Q: The target is Immunity protein 21 of a polymorphic toxin system, from Actinomycetes: MARYADTAVVPGAVRWVESGGGPLIAVPEAVLPFWAGADGDETSSDHDRACDLDGHVGLLPVGDSRALVLGREPAATTYLPEHAAFVRHHAADSAAGPFADGPLADVAAALDAAGWEPEVRWRVPGPVVLFDAARPGRTVRDGDHVRVELAPGRYGVRAARVATGPRTWLGLVRLRPLTD

The starting design is a 69-residue minibinder: GIVAREKTKNSKGKKYTITVNYYPDSGRYSAYTKDSDGKFEYLQMPPLPADITLDEFIEAAKKVVKELP

This is the structural model for those sequences.
Amino acid sequence: MARYADTAVVPGAVRWVESGGGPLIAVPEAVLPFWAGADGDETSSDHDRACDLDGHVGLLPVGDSRALVLGREPAATTYLPEHAAFVRHHAADSAAGPFADGPLADVAAALDAAGWEPEVRWRVPGPVVLFDAARPGRTVRDGDHVRVELAPGRYGVRAARVATGPRTWLGLVRLRPLTD
Amino acid sequence: GIVAREKTKNSKGKKYTITVNYYPDSGRYSAYTKDSDGKFEYLQMPPLPADITLDEFIEAAKKVVKELP
């Protein structure tokens, strides 16, 4: 059994996470076991709760904490520490796919041009893990994910969508530490 | 968000529940299934018209489920 696909991890390479067709979620590592994903016999799984959020971002209770749902259109997502931002890539008709270098070349300009939605506030107990919201948190280490080092504290979270071409967009989810 | 949930069977009589999501930015649908054992999978849909209605999408999804094991 493979822990990870060894050849998929390259030092310095940007790691993208995709879902199979629904939202991604960033769950605090401390409460991962409480995220059940799509498990259960009922029509109201944790995955269903994430799917029902209407915004580009939203918060859901998980254990004694909250997770950040990256919602709306399914999109490949990475985290860029130098911008303190998740970056999501949409390409309506692109054959190149989300892993082309082009999307990341546009990030600084997109951040400058962004029309940010109202900020939400997110208390984070420590590192968070980004993965397909359909997956149970206990399985995260066995699949596609990105771990994000975050200091414990409160964060202002803002989302924006910026056109980078006639058929391409970047979704931006920026985290701002709230220091007082 | 979720706009429909439908029960159906594959060609062998195995029960599935189809859940349909709608994405307002693109005007597109997606679907996922749970089978009678509770096993979740995203449903792989064929290319569909951009102006497909919800009812038409559900019928297309049921056709895809017919071919599942």

Where does it sit?

A: Its strands lie against the target's acidic stretch from Ala38 to Asp54 and a glycine-rich loop around Gly21, while a binder loop reaches target Arg72 and Arg161. All structures and binding changes here are computed, not measured.

Q: Binder strand residues Thr33 and Glu41 make no lasting target contact. Would Thr33Ile + Glu41Gly outcompete the starting design?

A: Yes, by a wide predicted margin, so this mutant becomes the baseline. Neither new residue touches the target, but binder Tyr42 switches its hydrogen bond from target Asp132 to His47. The benefit may be indirect, and neither edit can be credited alone.

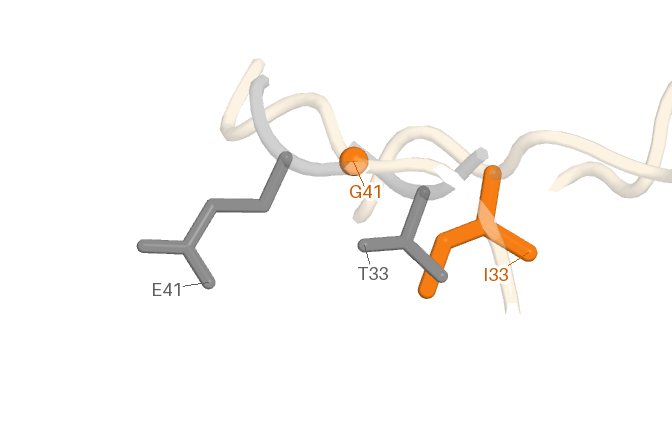
Thr33Ile + Glu41Gly, with old side chains gray and new ones orange; target residues, blue in other close-ups, are too distant to appear. In every panel, a dashed line is a polar contact in that particular model; the discussion ignores those that don't recur across predictions.

Q: Binder Asn21 grazes target Cys51, and binder Phe40 rests against target Ala38, His47 and Ala134. Briefly: Asn21Arg + Phe40Tyr and binding?

A: Predicted to impair it. Arg21 meets target Cys51, and Tyr40 hydrogen-bonds to target His47, which loses its bond to binder Tyr42. The tyrosines may compete for one partner.

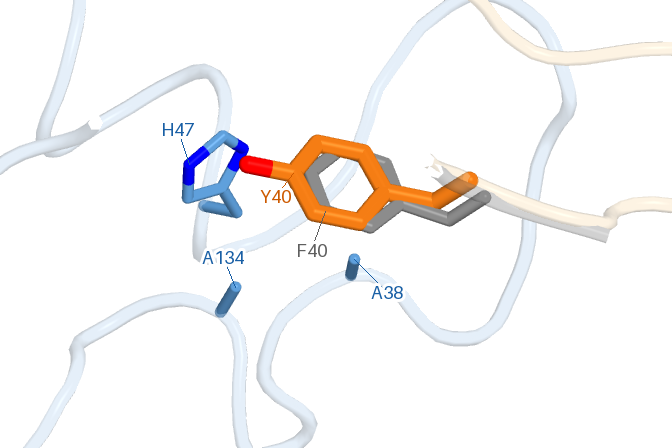
Phe40Tyr beside target Ala38, His47 and Ala134.

Q: On the binder's third strand, Tyr32 contacts target His47 and Cys51 and hydrogen-bonds to Asp48. Does Tyr32His enhance binding?

A: No, it reduces predicted binding. Histidine keeps the His47 contact and the hydrogen bond, but its smaller ring apparently cannot reach Cys51.

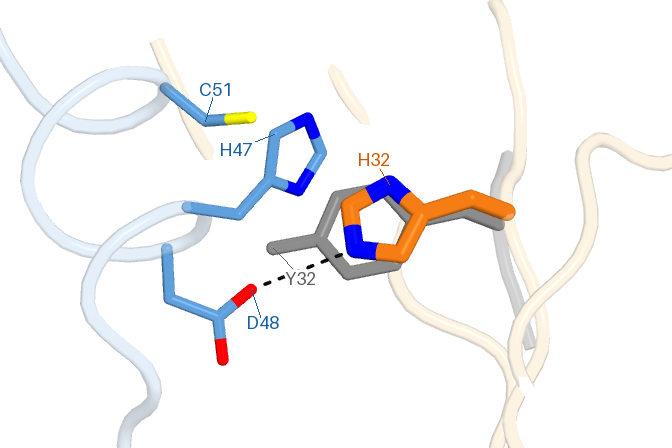
Tyr32His with target His47, Asp48 and Cys51.

Q: Binder Gly1 skims target residues 51 to 54, while binder Tyr42 covers target Gly20 to Gly22 and bonds to His47. What's the likely effect of Gly1Lys + Tyr42Asn?

A: Likely a large loss in binding. Lys1 gains a salt bridge to target Asp54, but Asn42 retains only Gly20. Losing a flat ring against the glycine loop probably outweighs the new charge pair.

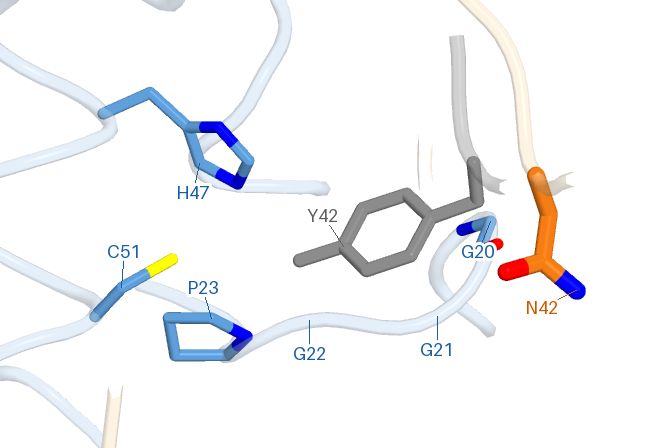
Tyr42Asn near target Gly20, Gly21, Gly22 and His47.

Q: Back to binder Tyr32, which touches target His47, Asp48 and Cys51. Tyr32Asn would impair recognition. True?

A: True, in the prediction. Asn32 only brushes His47, and binder Tyr42 also loses its hold there. Both replacements suggest that this position needs tyrosine's reach.

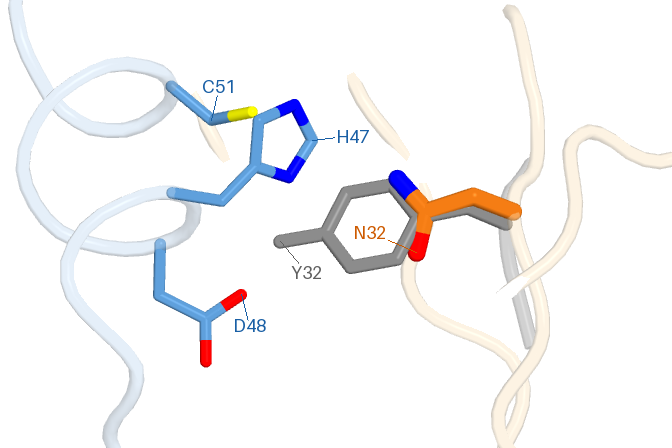
Tyr32Asn with target His47, Asp48 and Cys51.

Q: Binder Pro24 leans on target Arg72, and binder Lys34 hydrogen-bonds to the target backbone at Ala38, Gly40 and Asp41. Would Pro24Asp + Lys34Ile outcompete the baseline?

A: No, it is predicted to lose. Asp24 pairs with Arg72 and Ile34 touches target Glu42, but the backbone bonds vanish with lysine's amino group, a plausible cause.

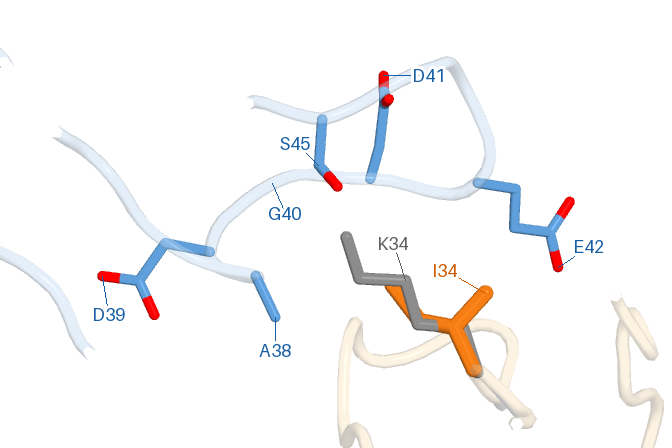
Lys34Ile by the target loop from Ala38 to Glu42.

Q: Binder Arg5 touches target Thr43 and forms a salt bridge with Asp48; binder Phe40 sits against target Ala38, His47 and Ala134. Briefly: Arg5Leu + Phe40Ile and binding?

A: Expected to impair it severely. No reliable bound arrangement emerges. Losing the charge, the aromatic ring or both could be responsible.

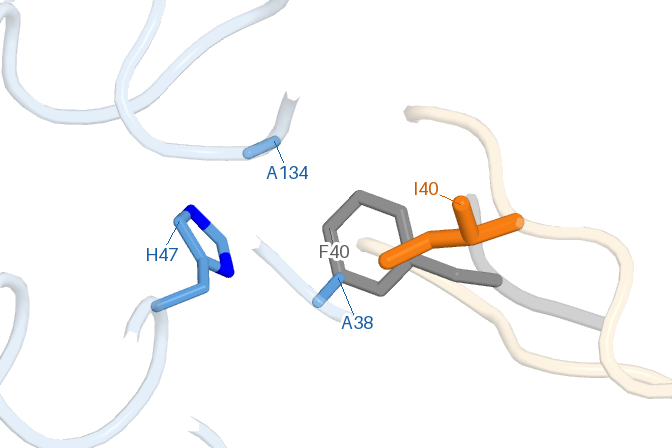
Phe40Ile with target Ala38, His47 and Ala134.

Q: Asn21, on the binder's second strand, hardly reaches target Cys51. Does Asn21Leu enhance binding?

A: No, predicted binding is about the same, so the baseline stays. Leucine settles against Cys51, but that nonpolar contact seems to add little.

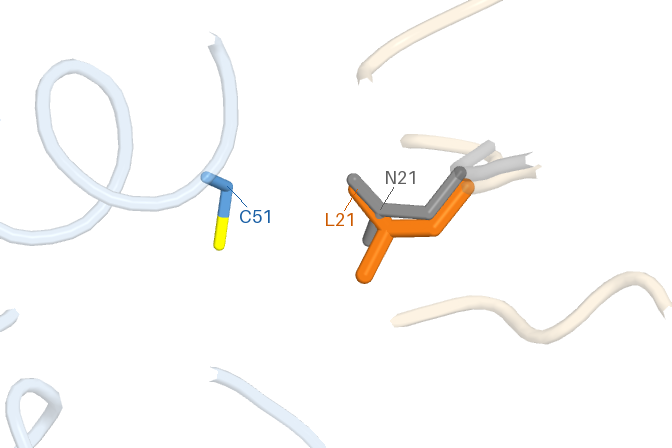
Asn21Leu next to target Cys51.

Q: What's the likely effect of Pro24Leu + Phe40Met, replacing the proline on target Arg72 and the ring on target Ala38, His47 and Ala134?

A: Likely a loss in binding. Leu24 has no stable partner, while Met40 keeps the ring's neighbours. The cost may lie in the missing proline contact or methionine's flexibility.

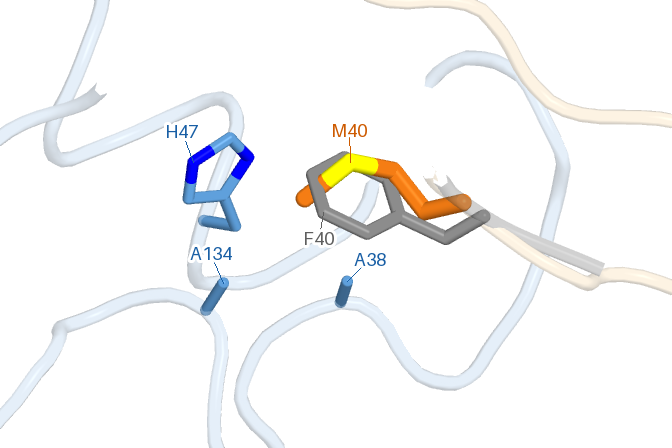
Phe40Met among target Ala38, His47 and Ala134.

Q: Arg5Glu, at the first-strand position that meets target Thr43 and Asp48, would impair recognition. True?

A: True, and the predicted loss is large, with no trustworthy placement of the binder. A negative charge facing Asp48 probably turns attraction into repulsion.

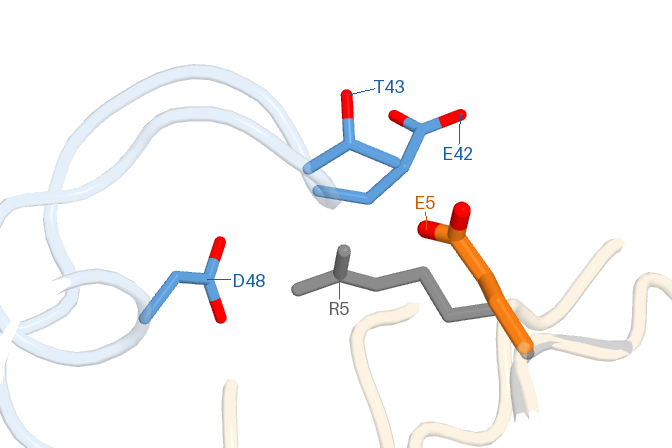
Arg5Glu laid onto the baseline's pose, near target Glu42, Thr43 and Asp48.

Q: Binder Ile2 nestles against target Cys51 and Asp52; binder Asp25 pairs with target Arg72 and touches Arg161. Would Ile2Phe + Asp25Ala outcompete the baseline?

A: No, it is predicted to lose badly, and its position on the target is uncertain. Extra bulk at position 2 or the missing charge at 25 might explain it.

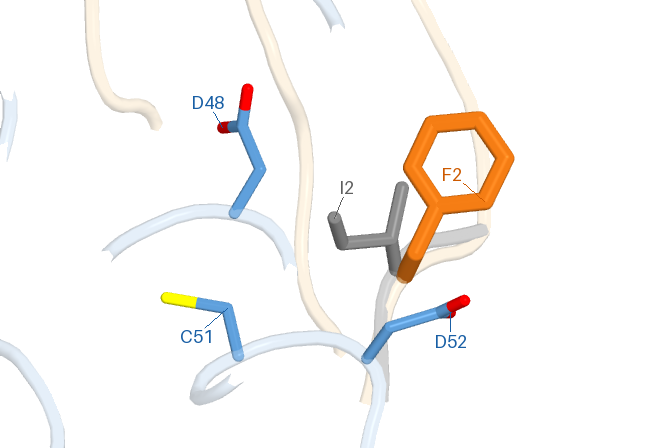
Ile2Phe laid onto the baseline's pose, near target Asp48, Cys51 and Asp52.

Q: Binder Ile2 contacts target Cys51 and Asp52, and binder Asn21 just brushes that cysteine. Briefly: Ile2Tyr + Asn21Ile and binding?

A: Predicted to impair it greatly. Ile21 reaches Cys51, but Tyr2 keeps only Asp52. Since leucine is tolerated at 21, a poorly fitting ring at 2 is the likelier cause, though it is not isolated.

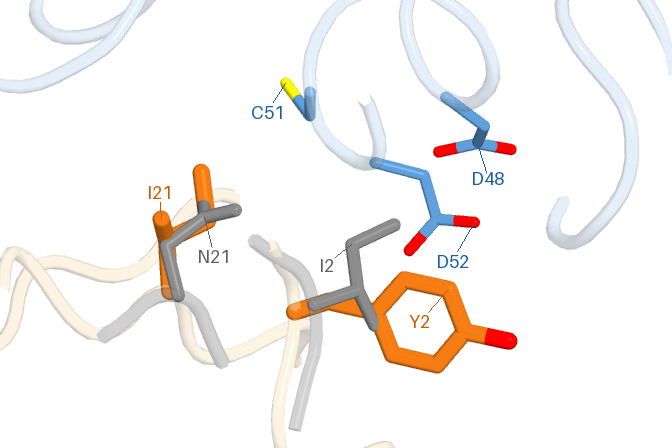
Ile2Tyr + Asn21Ile with target Asp48, Cys51 and Asp52.

Q: Binder Asp25 pairs with target Arg72, and binder Lys34 holds the backbone of the target's acidic loop. Does Asp25Asn + Lys34Val enhance binding?

A: No, computed binding drops sharply, without a dependable pose. Neutralizing both residues probably weakens two separate anchors.

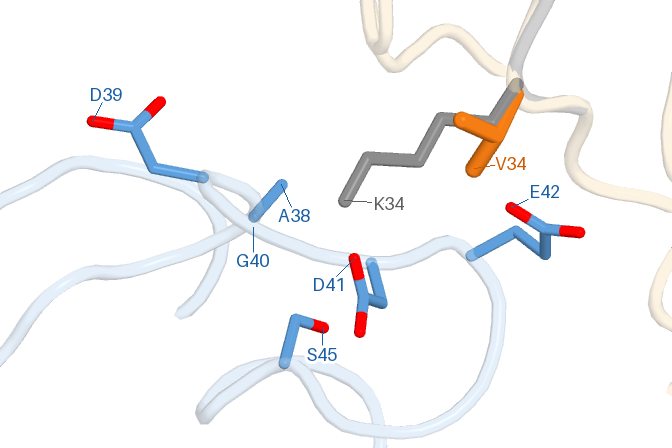
Lys34Val laid onto the baseline's pose, beside target Ala38 to Glu42.

Q: What's the likely effect of Asp25Leu alone, at the loop position facing target Arg72 and Arg161?

A: Likely a large loss in binding. Leu25 touches target Glu73 and Arg161, and its backbone bonds to Glu73, but the Arg72 salt bridge is gone. This patch appears to need a negative charge.

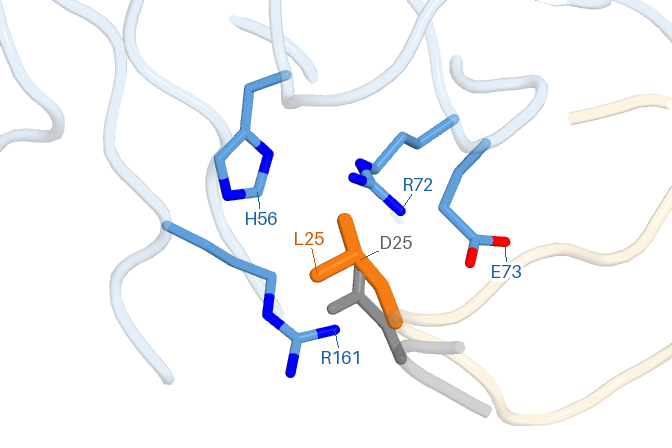
Asp25Leu with target His56, Arg72, Glu73 and Arg161.

Q: Ile2Asp, replacing the side chain against target Cys51 and Asp52, would impair recognition. True?

A: True, predicted recognition suffers heavily, and no convincing complex forms. Aspartate presumably sacrifices nonpolar packing while bringing negative charge to an acidic helix.

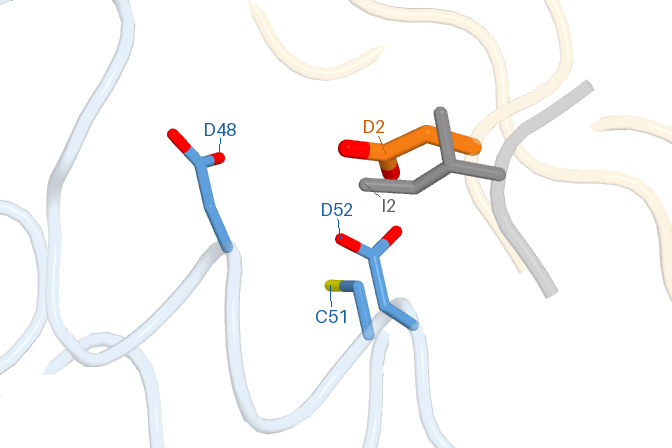
Ile2Asp laid onto the baseline's pose, near target Asp48, Cys51 and Asp52.

Q: Lys7, on the binder's first strand, makes only glancing contact with target Glu42. Would Lys7Arg outcompete the baseline?

A: Plausibly not; they are predicted to be evenly matched, so lysine stays. Arg7 forms a salt bridge with Glu42, perhaps too exposed to water to add much.

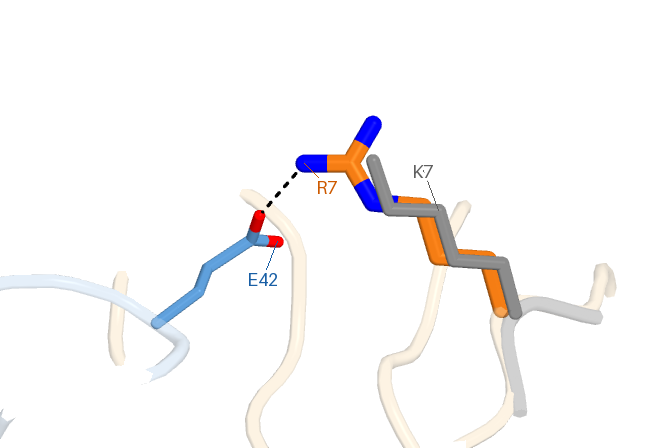
Lys7Arg beside target Glu42.

Q: At the binder's tip, Gly1 lightly skims target Cys51, Asp52, Leu53 and Asp54. Briefly: Gly1Tyr and binding?

A: Predicted to improve it, making this mutant the new baseline. Tyr1 lies against target Asp52 and Asp54, probably supplying contact surface where glycine has no side chain.

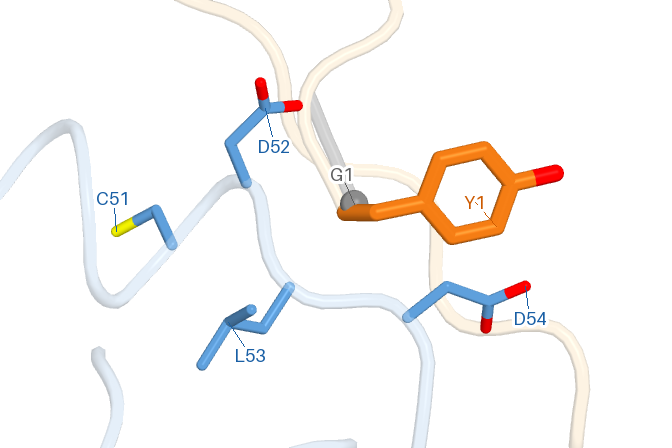
Gly1Tyr with target Cys51, Asp52, Leu53 and Asp54.

Q: Which design is best overall?

A: Gly1Tyr + Thr33Ile + Glu41Gly, predicted to bind far better than the start: YIVAREKTKNSKGKKYTITVNYYPDSGRYSAYIKDSDGKFGYLQMPPLPADITLDEFIEAAKKVVKELP

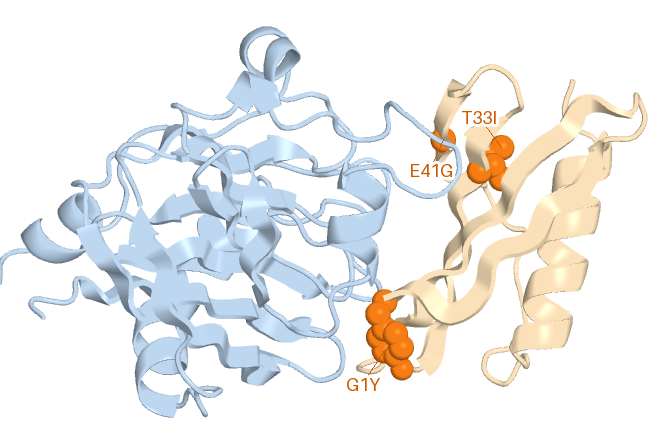
The final complex, with the target pale blue, the binder pale orange and side chains that differ from the start as orange spheres.

Q: What does this target want from a binder?

A: The predictions favor matched charges: binder Arg5 against target Asp48, and binder Asp25 against target Arg72. Along the target's helix and just beyond it, they favor a branched nonpolar residue at binder position 2 and tyrosines at 1 and 32.

Paired edits suggest, less certainly, keeping binder Lys34 for the acidic loop's backbone, and the rings of binder Phe40 and Tyr42 around target His47 and the glycine loop. Binder Ile33 and Gly41 are favored together despite making no steady contact.

The predictions argue against acids at binder positions 2 or 5, smaller side chains at 32, losing the charge at 25, and probably rings at 2. An added contact alone, as at 7 or 21, need not help.